Scientist: The target is a GIY-YIG domain-containing protein from the Patescibacteria group.

Target sequence: MKFYYVYLLYNPKKNFIYIGYSENLKQRVQEHDKGKVKSTKFYTPLKLIFYEAYPTRSDAQRREKYLKSNKGRTTLMTMMKDFFEKG

Starting nanobody, with both chains numbered sequentially: EVQLVESGGGLVQAGDSLRLSCTASGRTYRRLSRAWFRQAPGKEREFVSVINYDGSSTDYADSVRGRFSISADSAKNTVYLQMNSLKPEDTAVYYCAVVIKLGDDPEYTPANVYHWGQGTQVTVSS

Predicted structure:
Amino acid sequence: MKFYYVYLLYNPKKNFIYIGYSENLKQRVQEHDKGKVKSTKFYTPLKLIFYEAYPTRSDAQRREKYLKSNKGRTTLMTMMKDFFEKG
Amino acid sequence: EVQLVESGGGLVQAGDSLRLSCTASGRTYRRLSRAWFRQAPGKEREFVSVINYDGSSTDYADSVRGRFSISADSAKNTVYLQMNSLKPEDTAVYYCAVVIKLGDDPEYTPANVYHWGQGTQVTVSS
């Protein structure tokens, strides 16, 4: 079964979270690390802090769009509550 | 939940300095950055400065770069904004904020704010 991923990359020093979608998470994370992704190339180094997998592309894409919304920010903070609280 | 309390505002003359403080209590979200925004009369809130969780990275709006300095005392959960060479144009309510940057927007805007403080008034007379 093929999975479709929604993932979070994080640079704490730049206070930056990237929300992404990929069908090949390992390869996509490597592309980010190598500075090959336009939207994140100035925010390296990035650490993968979360991912989730869906068996359908549309469910994964809908989740990505939601997490990118204003409501999704609140969800993101709740999902990773203890992670963001640790100093 | 997080509570942010600003202090240090006041009335000063052009050229003076002020230091604002912002102390966080409750759920402080220490991994997230702290920022200062300001709102002049009749204008939208605008970004002033930001500092990351360990104090190693700072940034400033162009209008204050070189005059304002942000710093943190993580032991006290407090961030400071040192404002030097104040101008009448700096007159505003200054807000402390918990922020997180999402996506590739190069600048902080109010949309990046998770939580606002109450604000402190800074008035700079000519």
């Amino acid at each position: 079964m093929k999975f479709y991923y929604v993932y979070l990359l994080y640079n704490p020093k730049k206070n930056f979270i990237y929300i992404g979608y990929s069908e090949n998470l390992k390869q996509r994370v490597q592309e980010h690390d190598k500075g090959k992704v336009k939207s994140t190339k100035f925010y390296t180094p990035l650490k993968l802090i979360f991912y989730e997998a869906y068996p359908t592309r549309s469910d994964a894409q809908r989740r990505e769009k939601y997490l990118k919304s204003n409501k999704g920010r609140t969800t993101l903070m709740t999902m990773m509550k203890d992670f963001f609280e640790k100093g | 939940e997080v509570q942010l309390v600003e202090s240090g505002g006041g009335l000063v003359q052009a050229g003076d300095s002020l230091r604002l403080s912002c102390t966080a209590s409750g759920r402080t979200y220490r991994r997230l950055s702290r920022a200062w925004f300001r709102q002049a009369p009749g204008k939208e809130r605008e970004f002033v400065s930001v500092i990351n969780y360990d104090g190693s990275s700072t940034d400033y709006a162009d209008s204050v770069r070189g005059r304002f300095s942000i710093s943190a005392d993580s032991a006290k959960n407090t961030v400071y904004l040192q404002m030097n060479s104040l101008k009448p144009e700096d007159t505003a309510v200054y807000y402390c904020a918990v922020v997180i940057k999402l996506g590739d927007d190069p600048e902080y805007t109010p949309a990046n704010v998770y939580h606002w403080g109450q604000g402190t008034q800074v008035t700079v007379s000519s």

Colleague: All structures and binding effects here are computed, not measured.

Scientist: Does the nanobody mutant L32P with K101P leave binding intact?

Colleague: No, it is predicted to impair binding, and no reliable pose emerges. In the starting design, our reference, CDR1's L32 touches target M77 and F84, while CDR3's K101 makes backbone hydrogen bonds with target N15 and I17. Proline lacks an amide hydrogen and could disrupt that pairing, though either swap may be responsible.

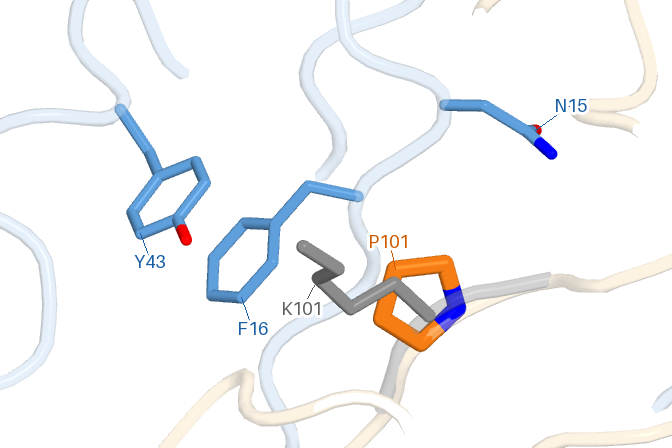
K101P near target N15, F16 and Y43, with the old side chain gray, the new one orange and target residues blue. Each close-up shows one of several predicted models, with close polar atoms joined by dashes; the text goes by what most predictions agree on, which may be fewer bonds.

Scientist: Is G103Q with D105Y, both in CDR3, a gain-of-affinity mutant?

Colleague: Yes, predicted affinity improves greatly, making this the reference. G103 paired with the backbone of target I17; Q103 lies against target F16, Y18 and I19 and hydrogen-bonds to I19's backbone. Position 105 goes from grazing target Y43 to grazing R73. Glutamine looks the likelier contributor, but neither swap is isolated.

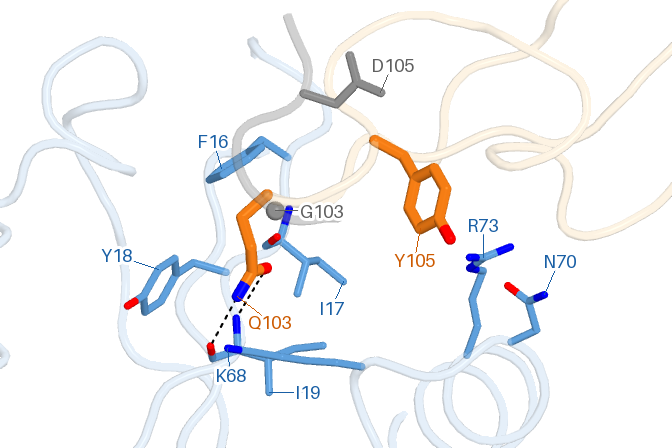
G103Q and D105Y with target F16, I17, Y18, I19 and R73.

Scientist: Is complex formation favoured or disfavoured by L32D with S33N in CDR1?

Colleague: Strongly disfavoured in the prediction, with no dependable pose. L32 rested on target F84, and S33 hydrogen-bonded to target N15. A charge beside an aromatic ring, or a larger residue against N15, could each be costly.

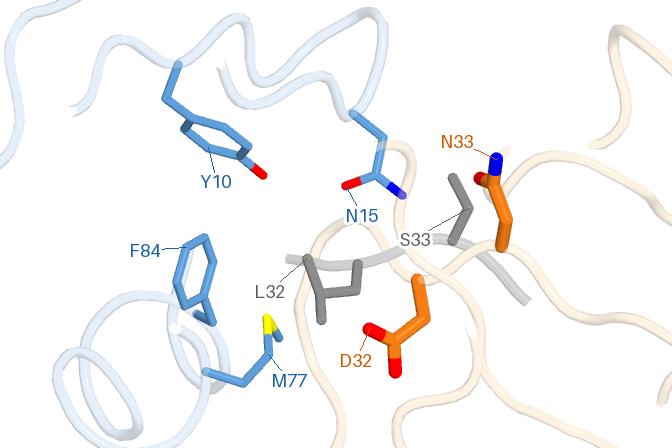
L32D and S33N with target Y10, N15, M77 and F84.

Scientist: Is binding diminished by S33G alone?

Colleague: No, modelled binding is enhanced, and this becomes the reference. Glycine gives up serine's side-chain contacts with target N15 but keeps the backbone hydrogen bond. Binder N52 and Y53 now reach target K13, and binder I100 reaches F16, so removing bulk may let the loops settle closer.

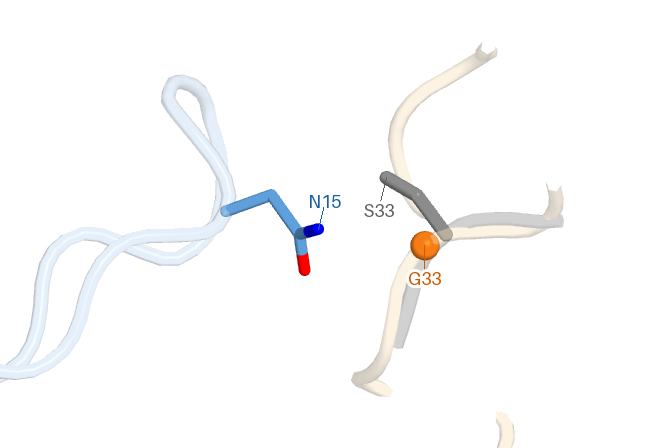
S33G beside target N15.

Scientist: I'm curious whether Q103W holds the target more firmly than the reference does.

Colleague: No, less firmly, by prediction. Tryptophan still touches target F16 and Y18 and adds S39 and K68, but loses I19 and its backbone hydrogen bond. Extra surface apparently cannot replace that polar link.

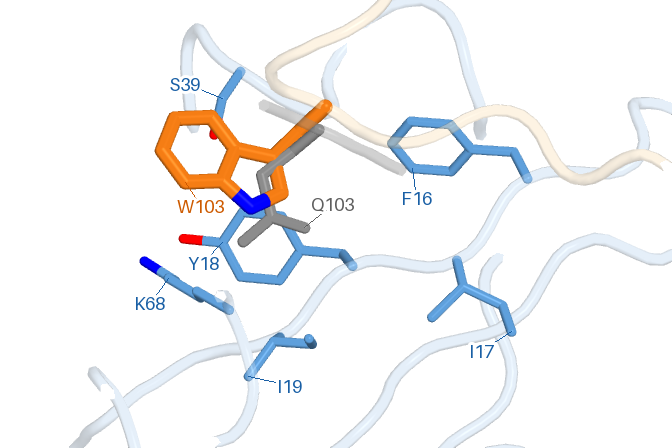
Q103W with target F16, Y18, I19, S39 and K68.

Scientist: True or false: R31E in CDR1 strengthens binding.

Colleague: False; predicted binding gets weaker. Arginine lay along target F83, F84 and K86 and hydrogen-bonded to the backbones of all three. Glutamate keeps a backbone bond to target Y10 and forms a salt bridge with K86, but loses F83 and F84. One charge pair seems a poor trade for that network.

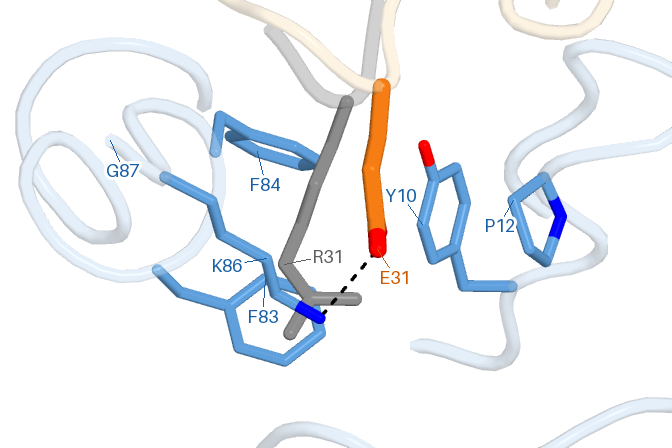
R31E with target Y10, F83, F84 and K86.

Scientist: Does Y53S in CDR2 leave binding intact?

Colleague: Yes, it is essentially untouched in the model, and the reference stays. Tyrosine leaned on target P12 and K13, whereas serine only brushes Y10 and P12. The ring appears dispensable.

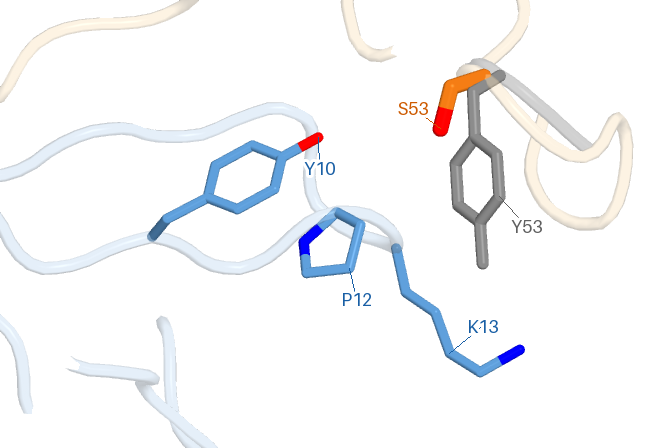
Y53S with target Y10, P12 and K13.

Scientist: Does R30D in CDR1 raise affinity?

Colleague: No, predicted affinity is about the same, so we keep arginine. Both residues pair through their backbone with target F84 and E85. That may explain why aspartate is tolerated even near the like charge of E85.

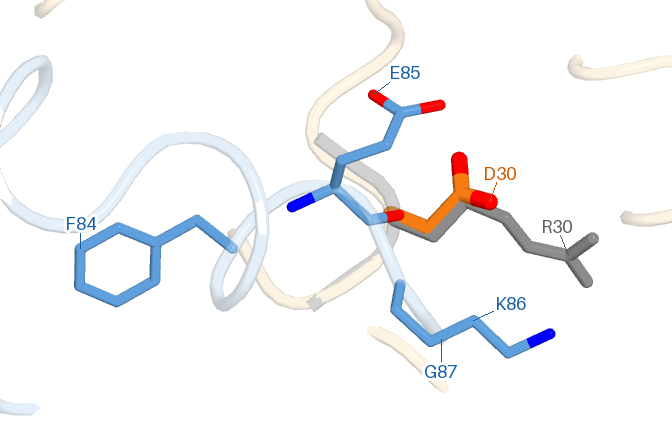
R30D with target F84, E85 and K86.

Scientist: Do R31I and CDR3's V99S together favour or disfavour the complex?

Colleague: They are predicted to disfavour it. Isoleucine retains contact with target F83 and F84, but loses arginine's hydrogen bonds to the F83 and K86 backbones. S99 preserves valine's backbone bond to target N15. Glutamate at 31 lost the same two bonds, suggesting they matter, although V99S may contribute.

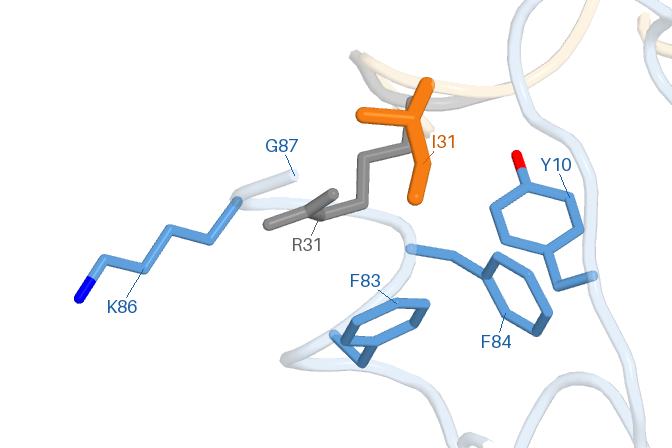
R31I with target Y10, F83, F84 and G87.

Scientist: Is binding diminished in the mutant with Y29G in CDR1 and Y108F in CDR3?

Colleague: Yes, sharply, according to the model. Y29 nestled against target K81 and F84, while glycine hardly reaches the target. F108 lacks the hydroxyl that bonded to target N15. Two separate holds go at once, and this mutant cannot apportion the loss.

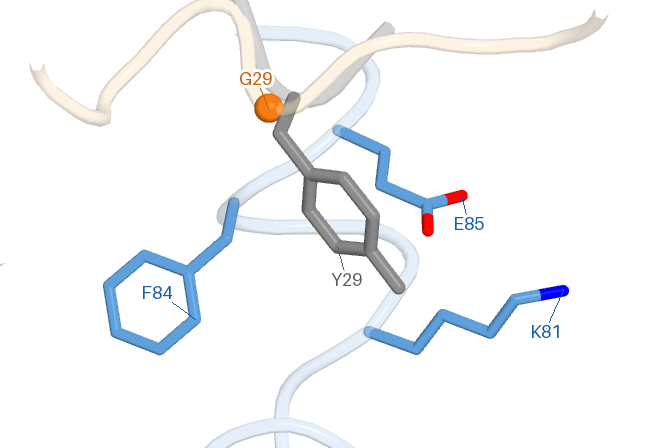
Y29G with target K81, F84 and E85.

Scientist: I wonder whether L102T with D104E, in CDR3, binds more firmly than the reference.

Colleague: Yes, the prediction is firmer binding, and this is the new reference. Leucine touched target I17 and R73; threonine meets I19 instead, and binder I100 picks up R73. The longer E104 settles against target K68, which aspartate only skimmed. Either the repacking or the better reach toward a positive residue could help.

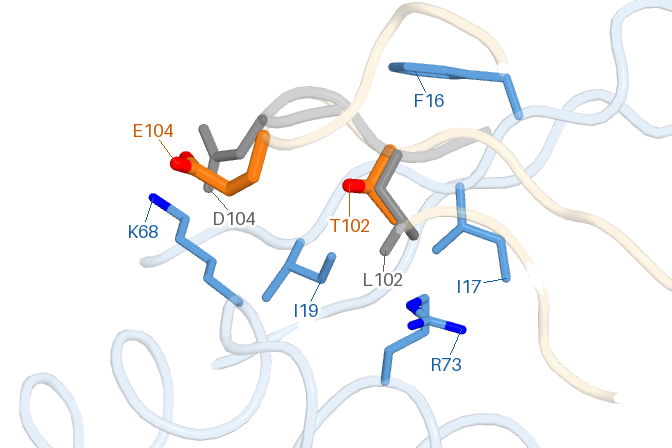
L102T and D104E with target I17, I19, K68 and R73.

Scientist: True or false: G33I with T102E strengthens binding.

Colleague: False; computed binding is far weaker. Isoleucine presses on target N15 without glycine's backbone hydrogen bond. E102 leaves target I19 for I17 and a salt bridge with R73, while binder R31 loses its bonds to target F84 and K86. Crowding at 33 would fit glycine's earlier advantage, but the swaps are not separated.

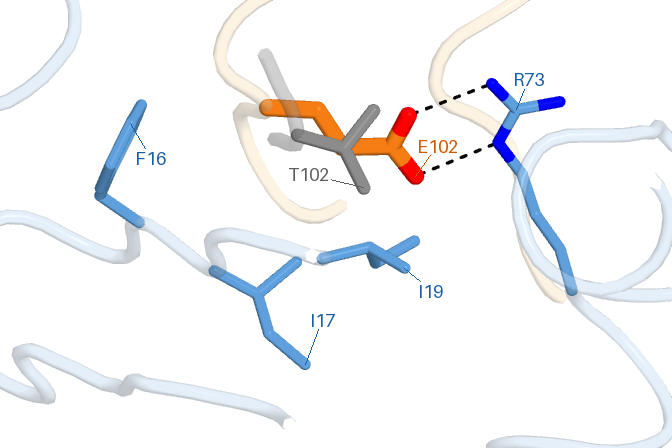
T102E with target I17, I19 and R73.

Scientist: Does T102L with Q103V leave binding intact?

Colleague: No, it is expected to impair binding severely. Leucine returns to target I17, and valine touches target F16, Y18 and S39. Both positions lose I19, including glutamine's hydrogen bond. This echoes Q103W, though undoing the threonine swap may also cost something.

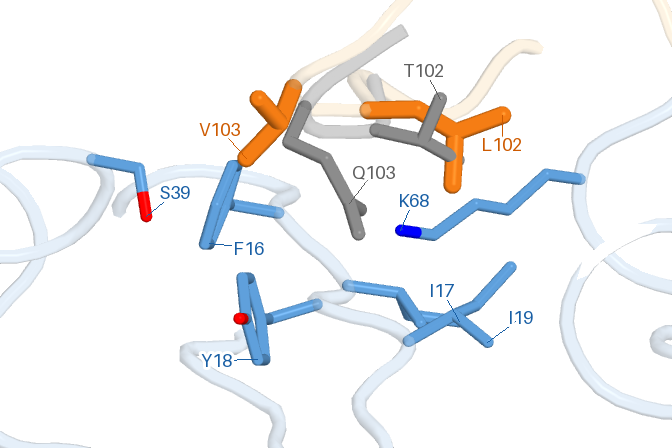
T102L and Q103V with target F16, I17, Y18, I19 and S39.

Scientist: Is Y108F on its own a gain-of-affinity swap?

Colleague: No, it reduces predicted affinity. Removing just the hydroxyl breaks the hydrogen bond to target N15, which suggests that bond is valuable. The earlier pairing with Y29G fell further, hinting that Y29 matters too, though the reference differed.

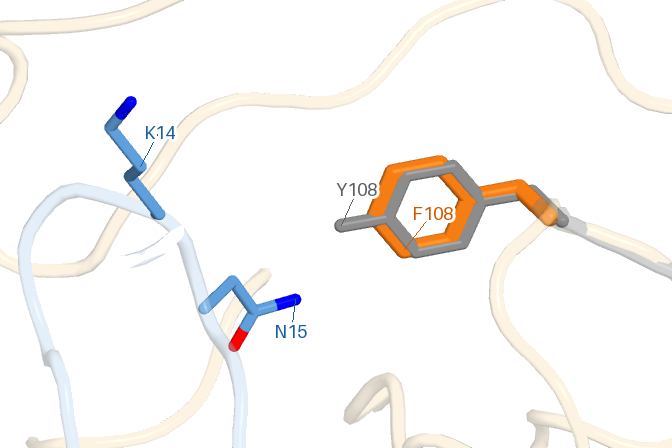
Y108F with target K14 and N15.

Scientist: Is the complex favoured or disfavoured by R30K with CDR2's N52L?

Colleague: Neither; predicted formation is essentially unaffected, and the reference stands. Lysine keeps the backbone pairing with target F84 and E85. Leucine exchanges asparagine's hydrogen bond to the backbone of target K13 for packing against K13 and N15, perhaps an even trade.

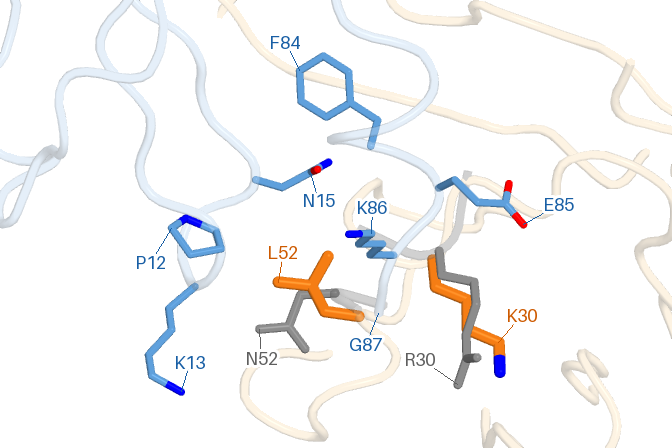
R30K and N52L with target K13, N15, F84 and E85.

Scientist: Do L32T and Y108D together diminish binding?

Colleague: Yes, modelled binding is diminished. Threonine keeps leucine's contact with target F84 and adds M77, but D108 makes no lasting contact, and binder Y29 slips off F84. The lost bond from Y108 to target N15 fits the Y108F result; threonine's own effect is unknown.

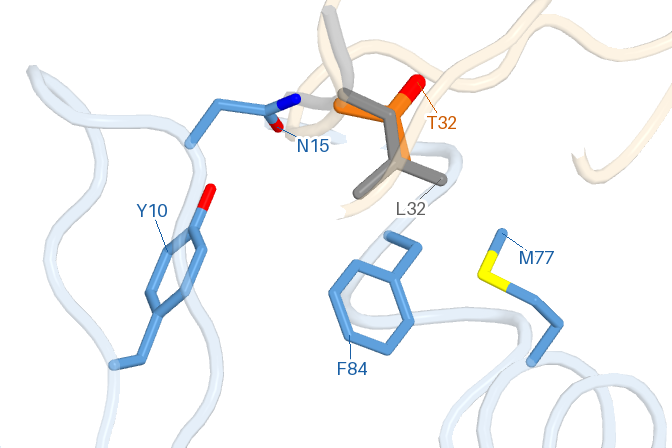
L32T with target Y10, N15, M77 and F84.

Scientist: Which design comes out best overall?

Colleague: The reference carrying S33G, L102T, G103Q, D104E and D105Y. It has a confidently modelled interface and is predicted to bind far better than the start.

Final sequence: EVQLVESGGGLVQAGDSLRLSCTASGRTYRRLGRAWFRQAPGKEREFVSVINYDGSSTDYADSVRGRFSISADSAKNTVYLQMNSLKPEDTAVYYCAVVIKTQEYPEYTPANVYHWGQGTQVTVSS

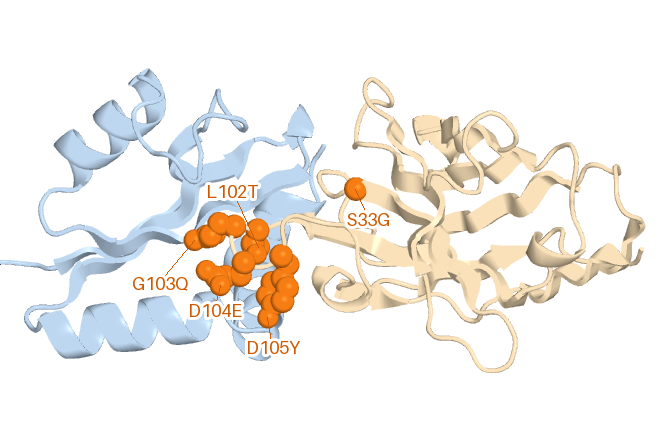
The whole final complex, with the target pale blue, the binder pale orange and side chains that differ from the start as orange spheres.

Scientist: So what does this target want from a binder?

Colleague: The predictions favour two main holds. In CDR3, binder positions 99 and 101 use their backbones to engage the target strand at N15 and I17. Glutamine at 103 bonds to target I19, and tyrosine at 108 to N15. Threonine at 102 and glutamate at 104 are favoured as a pair.

In CDR1, the predictions favour arginine at 31 for the target backbone at F83 and K86, glycine at 33 beside N15, and probably aromatic Y29 and hydrophobic L32 against F84. Binder positions 30, 52 and 53 tolerate the swaps tried.

Avoid tryptophan at 103 and losing the hydroxyl at 108. On evidence from paired swaps, also be wary of valine at 103, bulk at 33, proline at 32 or 101, and charge at 32. A new salt bridge is no guarantee of better predicted binding when existing hydrogen bonds are lost.